# Designing a nanobody against a DUF6894 domain-containing protein

The target is a DUF6894 domain-containing protein from Microvirga aerophila, and the sequence used here may be just one domain of it. The site of interest combines strands, which offer backbone hydrogen bonds and largely hydrophobic side chains, with helices bearing polar and acidic residues.

Target sequence: MPQYEFYFRHNDKRVKYPRNLNLPGTDAAHAVALKLARALIKASPFWTDLSAEARNAFMVEIIDEAGQLVLSLPFIEAEGTVLRPN

Starting nanobody (VHH): QVQLQESGGGLVQAGGSLRLSCTTSGFTSGILTMSWFRQAPGEEREFVGAINIKNGSTDYADSVKGRFTISRDNAKNTFYLQMNSLKTEDTAVYYCAASRRANSYSEKNMDYWGQGTQVTVSS

Structure prediction before any mutation:
């Protein structure tokens, strides 16, 4: 199974999720990115106080085995199942 | 949260040229691919070409390769489709689309769509 690296990005700063994951494809990696983003949103008591612009600056980035950025998921896209937009 | 607006469509004679524009606005930070699609009456929407936002590489459908060119302005909020040597079979509504996925040209993987602009090529 392909291996993926997951990064949390805020503007120019990047923090690697500590595990590489072996997943069957980019659809599975997208599902994991949603779970990770939602977990961080839930853990962040200040999330709802941020402006839409500030919230959209947080992303999950997914890198494949070739080092290519294959998916970029803004955290604001992950909040649509639980949180309502403005 | 991303808005796409096409412009530049119109009527042109076969063999002519036309340049379409797609202006982006809103929160574009997650977009990795900008694409053009087209749909003729009674047909499925088809891929025309795409540009990778990070490295600038382009890819085109075989039917337009060598005739159509995708480019981006210096402000990076406008994408162009330059259409040369137009044929009557190029008649369609042209859509710009954006994806959070790199190098994905499938209609289902596009996250944002414009409203479309009509291109009509007369014989």
């Amino acid at each position: 199974m392909p291996q993926y690296e997951f990064y949390f990005r805020h503007n120019d700063k990047r923090v690697k999720y500590p595990r590489n994951l072996n997943l069957p494809g980019t659809d599975a990696a997208h599902a994991v990115a949603l779970k990770l983003a939602r977990a961080l949103i839930k853990a962040s008591p200040f999330w709802t106080d941020l402006s839409a612009e500030a919230r959209n600056a947080f992303m999950v980035e997914i890198i494949d085995e070739a080092g290519q950025l294959v998916l970029s998921l803004p955290f604001i896209e992950a909040e649509g199942t639980v949180l309502r937009p403005n | 949260q991303v808005q796409l607006q096409e412009s530049g469509g119109g009527l042109v004679q076969a063999g002519g040229s036309l340049r379409l524009s797609c202006t982006t606005s809103g929160f574009t930070s997650g977009i990795l691919t900008m694409s053009w699609f087209r749909q003729a009456p009674g047909e499925e929407r088809e891929f025309v070409g795409a540009i990778n936002i990070k490295n600038g590489s382009t890819d085109y459908a075989d039917s337009v390769k060598g005739r159509f060119t995708i480019s981006r302005d210096n402000a990076k909020n406008t994408f162009y489709l330059q259409m040369n040597s137009l044929k009557t079979e190029d008649t369609a509504v042209y859509y710009c689309a954006a994806s959070r996925r790199a190098n994905s040209y499938s209609e289902k993987n596009m996250d944002y769509w414009g409203q479309g602009t009509q291109v009509t090529v007369s014989s």

Every structure and outcome here is computed, with no binding measurement behind it. Numbering is sequential along each chain and follows no antibody scheme. Target residues are always labelled as such, and all others belong to the binder. Each mutant is compared with its parent, the best design so far. The first parent is the starting nanobody, which has no reliable placement on the target.

## 1. K54Q/R100Y

The K54Q/R100Y change seems to help predicted binding greatly, and this mutant becomes the parent. The nanobody now adopts a defined pose. In CDR3, Y100 forms a backbone hydrogen bond with the backbone of target S72, rests against target P74 and E77, and hydrogen-bonds to that glutamate. In CDR2, Q54 lies against target L69. Tyrosine plausibly suits this spot by offering both a ring and a hydroxyl, though the two edits cannot be credited separately.

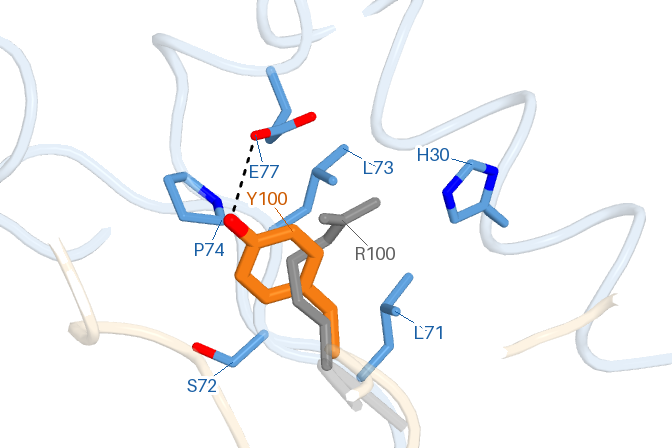
R100Y near target S72, P74 and E77, with the old side chain gray, the new one orange and target residues blue. Only one of the repeated predictions is pictured each time, with dashes for its possible hydrogen bonds; a bond that most other predictions lack is treated as absent in the text.

## 2. S29Y/Y100D

With S29Y/Y100D installed, the binder is predicted to be far inferior, and its pose becomes uncertain. Aspartate removes the ring from target P74 and would put negative charge near target E77. In CDR1, S29 only grazes target N56, M59 and P74, where tyrosine may not fit. Either edit could be responsible.

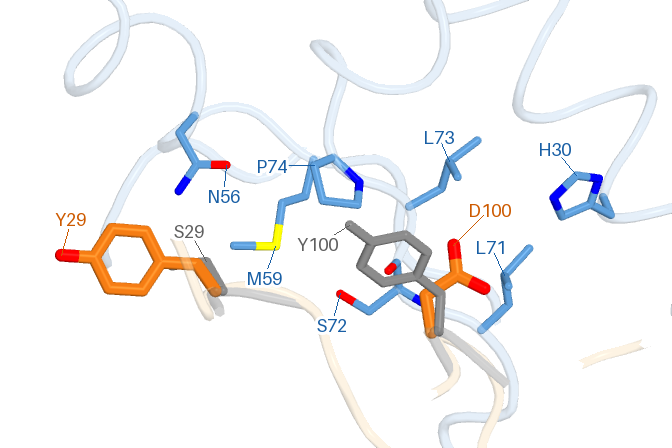
Y100D and S29Y laid onto the parent's pose, near target N56, M59, S72 and P74.

## 3. M34I/S104A/Y105K

The M34I/S104A/Y105K mutant is expected to associate about as readily as the parent, which is retained. Position 34 in CDR1 and positions 104 and 105 in CDR3 make no lasting target contact before or after, which probably explains their tolerance.

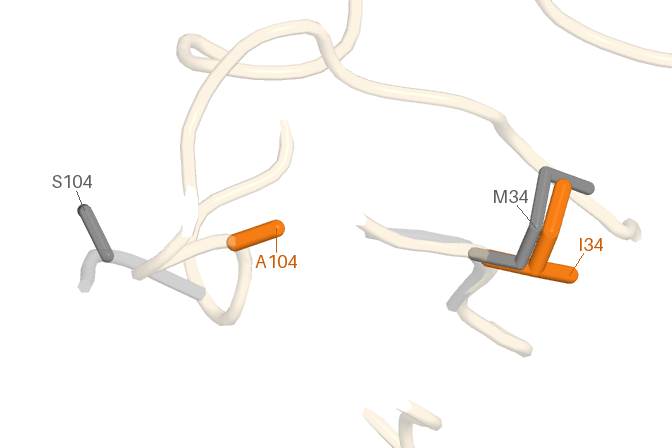
M34I and S104A, with no target residue close enough to draw.

## 4. A102L/N103W

The A102L/N103W change seems to hurt modelled binding and is dropped. Like alanine, L102 in CDR3 sits against target V70 and pairs with its backbone, and it also reaches target Q68. W103 trades a faint contact with target V70 for one with target Q68. The contacts do not explain the loss, although extra bulk may be awkward beside the paired backbones.

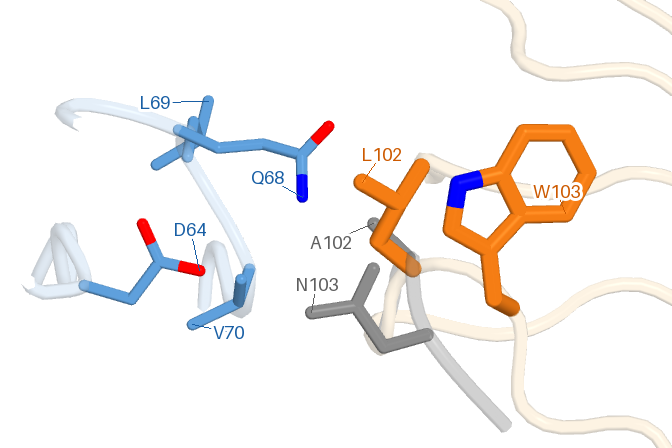
A102L and N103W beside target Q68, L69 and V70.

## 5. S106R/N109D

With S106R/N109D installed, the binder is predicted to be superior, and both CDR3 edits are carried forward. S106 has no stable partner, whereas R106 forms a salt bridge with target D27. N109 barely reaches that aspartate, and D109 places a like charge near it. A reasonable inference is that the new attraction outweighs the repulsion, but neither edit is tested alone.

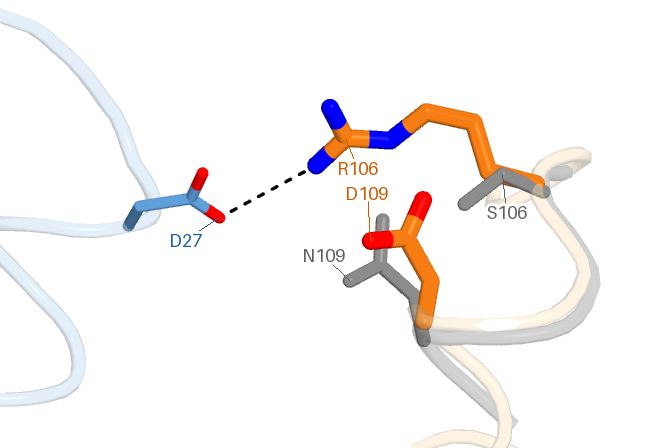
S106R and N109D around target D27.

## 6. M34I/D111N

The M34I/D111N mutant is computed to associate about as readily as the parent and is not kept. Position 34 stays out of contact, while position 111 in CDR3 begins to brush target E77. Elsewhere, R101 gains packing with target T26 and a hydrogen bond to target H30. Added contacts need not improve a design.

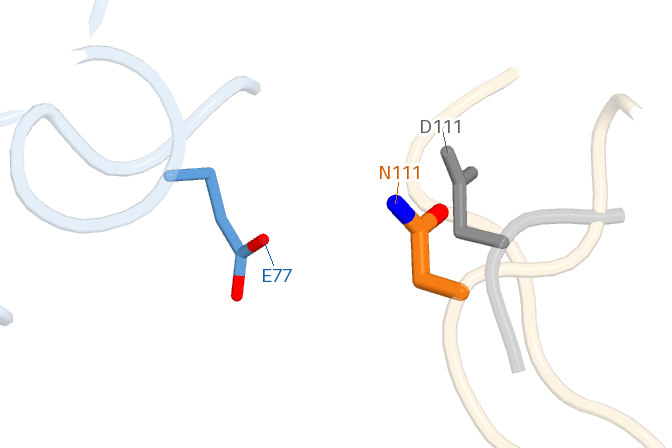
D111N near target E77.

## 7. S29L/L32Q/R101V

The S29L/L32Q/R101V change is predicted to hurt badly, leaving no dependable pose. In the parent, L32 of CDR1 nestles against target L69, L71 and S72, a largely hydrophobic patch that polar glutamine may suit poorly. R101 of CDR3 lies along target D27 and H30 and makes a salt bridge to the aspartate, which valine cannot do. Position 29 also grows, so the cause is unresolved.

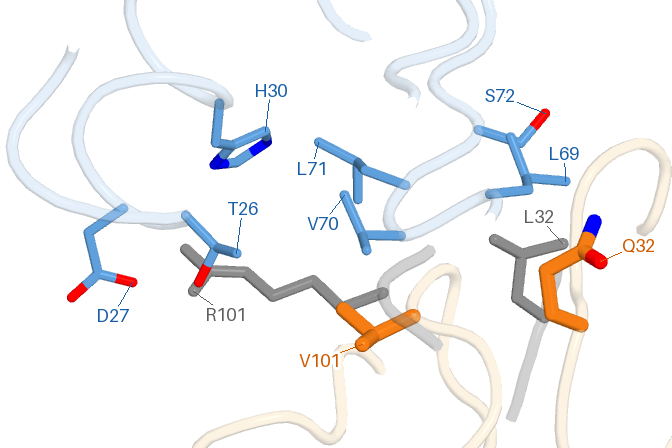
R101V and L32Q with target D27, H30, L69, L71 and S72.

## 8. S29Y/G30M/L32W

With S29Y/G30M/L32W installed, the binder is expected to prove far inferior, and it can no longer be placed reliably. Every edit enlarges a CDR1 residue. S29 and G30 skim the surface around target M59, while L32 already meets target L69, L71 and S72, so crowding is a likely explanation. Losing glycine may also restrict the loop's shape.

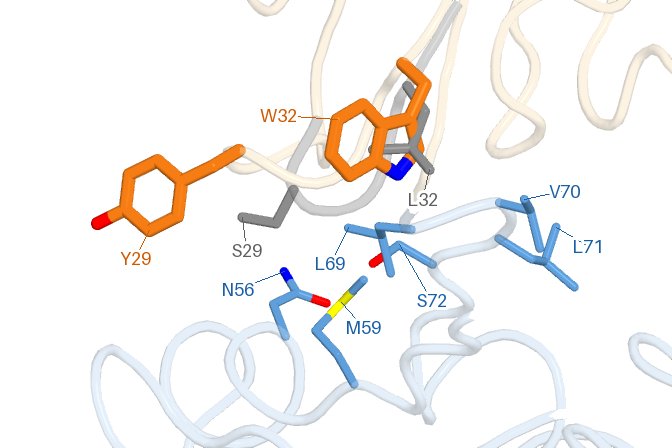
L32W and S29Y near target N56, M59, L69 and L71.

## 9. Y105K/E107V

The Y105K/E107V mutant is predicted to associate about as readily as the parent, which stays in place. These edits make CDR3 more positive, but neither position engages the target in either design. Positive charge apparently offers little without a partner in reach.

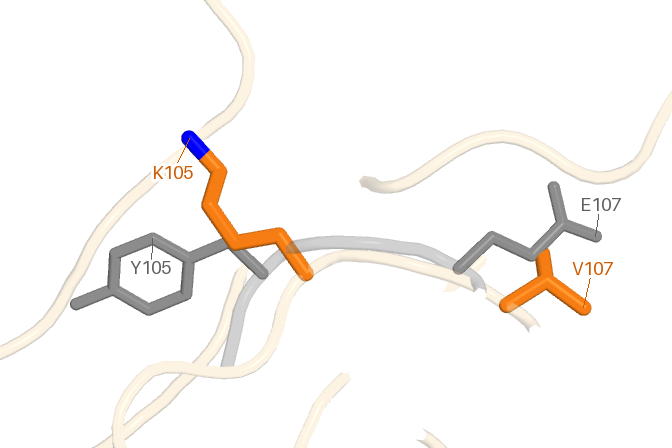
Y105K and E107V, with no target residue near enough to show.

## 10. M34I/I53T

The M34I/I53T change seems to do little to predicted binding and is set aside. Position 53 in CDR2 goes from hydrophobic to polar, yet like position 34 it holds no steady contact with the target in either form.

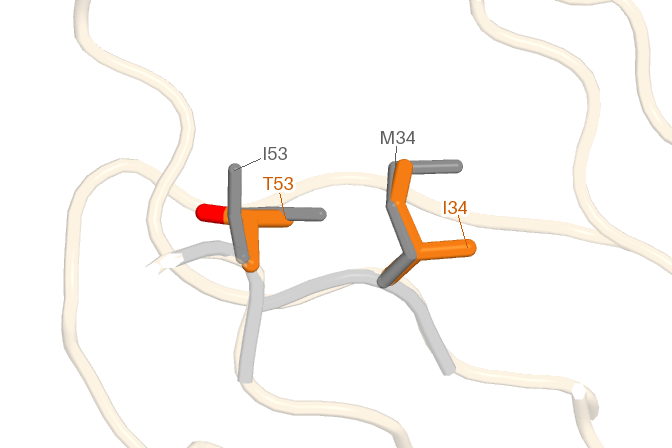
M34I and I53T, with no target residue in drawing range.

## 11. I53T/D111N

With I53T/D111N installed, the binder is expected to be roughly equivalent, so the parent stands. T53 remains out of contact, and N111 again just reaches target E77. As in mutant 6, removing the negative charge at position 111 brings no evident benefit.

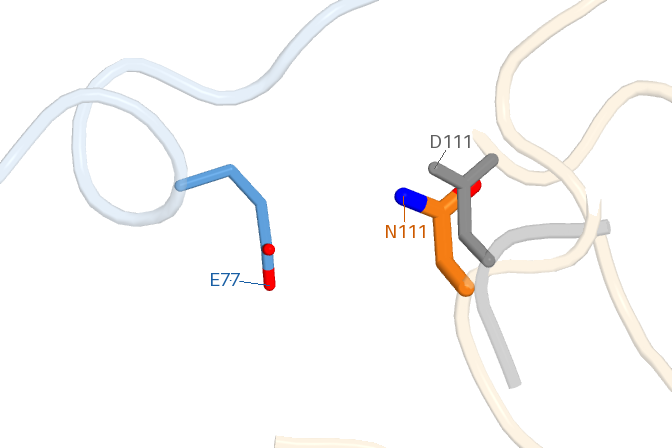
D111N beside target E77.

## 12. S29I/Y100S/K108N

The S29I/Y100S/K108N mutant is predicted to associate far less readily than the parent and lacks a settled pose. Serine is probably too short to replace the contacts of Y100 with target P74 and E77. Neutral asparagine cannot keep the salt bridge from K108 in CDR3 to target D27, and isoleucine adds bulk at position 29. Any of these may contribute.

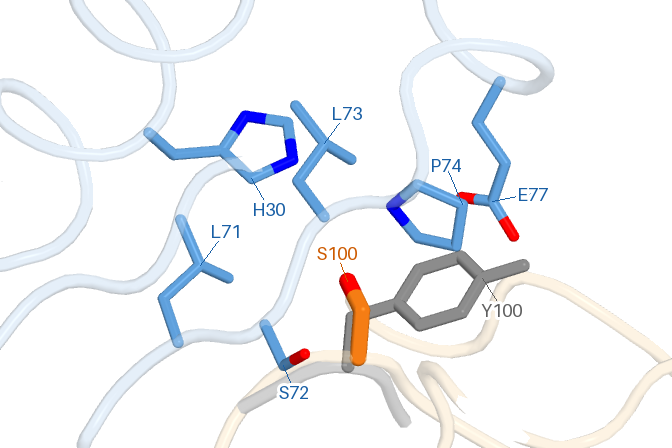
Y100S near target S72, P74 and E77.

## 13. F27I/R101H

The F27I/R101H change seems to hurt computed binding severely, although a pose survives. H101 still meets target H30 and reaches target L71, but loses the packing and salt bridge with target D27. Histidine is shorter than arginine and mostly uncharged, which may account for this. In CDR1, F27 lies against target A52 and N56, while I27 meets target E53 and N56, so the lost ring may matter too.

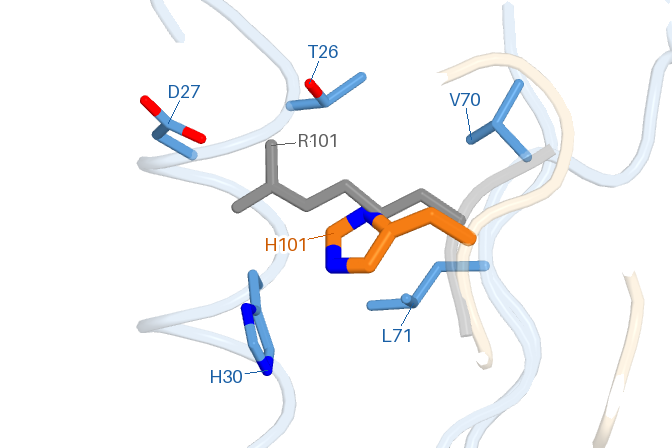
R101H among target T26, D27, H30 and L71.

## 14. T33S/M34I/S104A

With T33S/M34I/S104A installed, the binder is predicted to be superior, and it becomes the parent. None of these positions steadily touches the target before or after, so their contacts do not explain the gain. M34I and S104A both appear in the neutral mutant 3, which points tentatively to T33S. It might adjust CDR1 next to L32, but it is never tested alone.

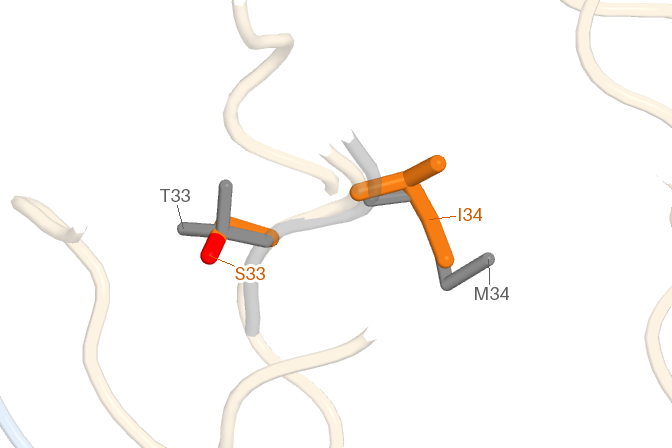
T33S and M34I, with no target residue close enough to appear.

## 15. L32F/Y112T

The L32F/Y112T mutant is expected to associate far less readily than the parent. F32 keeps the leucine's contacts with target L69, L71 and S72 and adds target V70. At the end of CDR3, T112 loses the hydrogen bond that Y112 makes to target E77. The cost may come from that missing bond, from a poorer fit of the rigid ring at position 32, or from both.

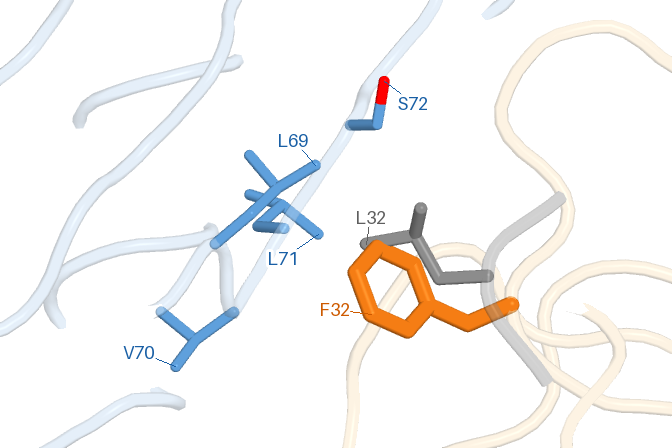
L32F against target L69, V70, L71 and S72.

## 16. G30F/Y100R

The G30F/Y100R change is predicted to hurt greatly, and no clear pose remains. Position 100 reverts to its starting arginine, which could in principle attract target E77 but lacks the ring that covers target P74. Phenylalanine at position 30 may also crowd target M59 and S72, so the reversion cannot take all the blame.

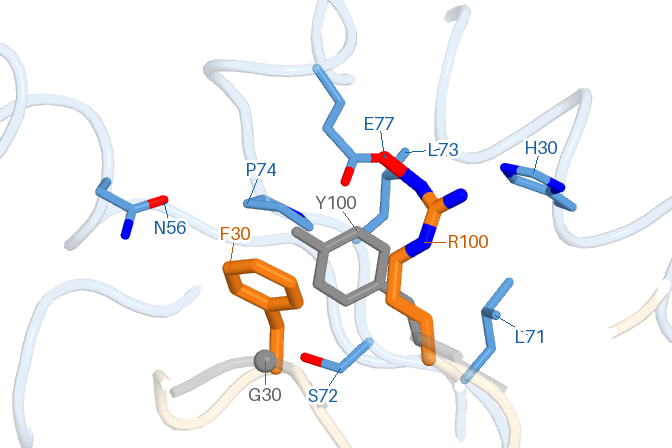
Y100R and G30F near target N56, S72, P74 and E77.

## 17. F27S/R101F/N103V

With F27S/R101F/N103V installed, the binder is computed to be inferior. F101 lies against target T26, H30 and L71, but gives up the arginine's salt bridge to target D27 and hydrogen bond to target H30. S27 exchanges packing against target E53 and N56 for a hydrogen bond to the latter, and V103 loses a faint touch on target V70. Y100 newly meets target L73, but the gains apparently fall short of the losses.

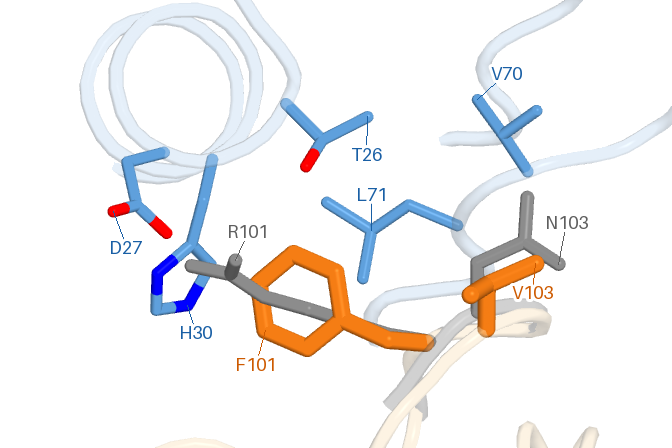
R101F and N103V with target T26, D27, H30, V70 and L71.

## 18. L32Y/A102F

The L32Y/A102F mutant is predicted to associate far less readily than the parent, with no trustworthy placement. Both edits put aromatic rings against the stretch from target L69 to S72. Bulk here may disrupt the backbone pairing between position 102 and target V70. Every mutant that enlarges position 32 or 102 fares worse, though each carries other edits.

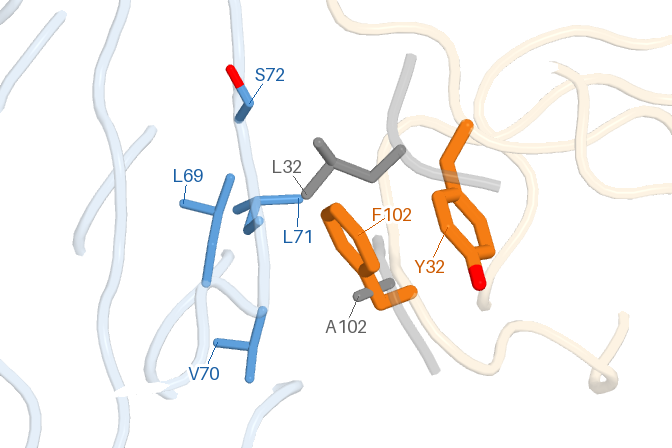
A102F and L32Y beside target L69, V70, L71 and S72.

## 19. G30F/Q54R/R106E

The G30F/Q54R/R106E change seems to hurt predicted binding greatly, and the pose is again undefined. E106 replaces the salt bridge to target D27 with a likely repulsion. F30 adds bulk near target M59 and S72, while R54 brings charge to a position that lightly touches the hydrophobic target L69. Their effects cannot be separated.

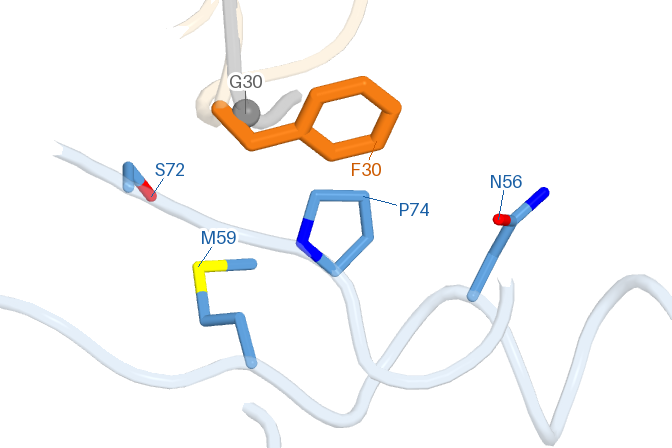
G30F near target N56, M59, S72 and P74.

## The final design

Mutant 14 is the best overall, carrying T33S/M34I/K54Q/R100Y/S104A/S106R/N109D relative to the start. It is predicted to bind far better than the starting nanobody, with a confidently modelled interface.

Final sequence: QVQLQESGGGLVQAGGSLRLSCTTSGFTSGILSISWFRQAPGEEREFVGAINIQNGSTDYADSVKGRFTISRDNAKNTFYLQMNSLKTEDTAVYYCAASYRANAYREKDMDYWGQGTQVTVSS

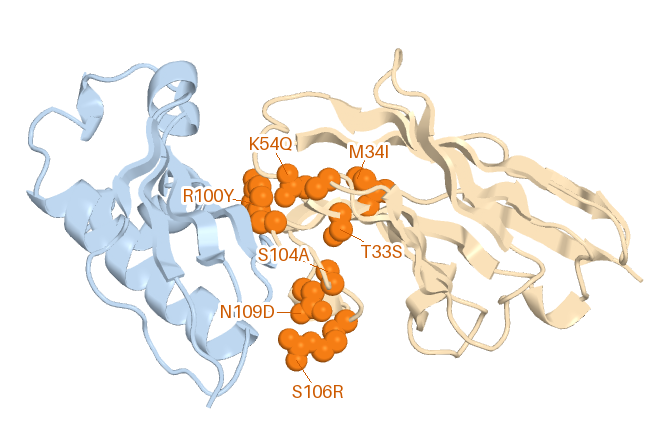
The whole final complex, with the target pale blue, the binder pale orange and side chains that differ from the start as orange spheres.

## What this target wants from a binder

The predictions favor a CDR3 that pairs its backbone with the target's strand, through position 100 at target S72 and position 102 at target V70. They favor tyrosine at 100, covering target P74 and hydrogen-bonding to target E77, and a small alanine at 102. Y112 also supplies a hydrogen bond to target E77.

Around target D27, the favored side chains are long and positive: R101, R106 and K108. D109 is carried along despite its like charge, with no evidence that it helps. In CDR1, the predictions favor leucine at 32 against target L69 and L71, phenylalanine at 27 against target E53 and N56, and small residues at 29 and 30.

The edits to avoid are those that add bulk at 29, 30, 32 or 102, make 32 polar, replace the rings at 27, 100 or 112, or remove positive charge near target D27. Positions 34, 53, 104, 105, 107 and 111 appear tolerant of the replacements tried. Because every mutant combines edits, these preferences remain inferences.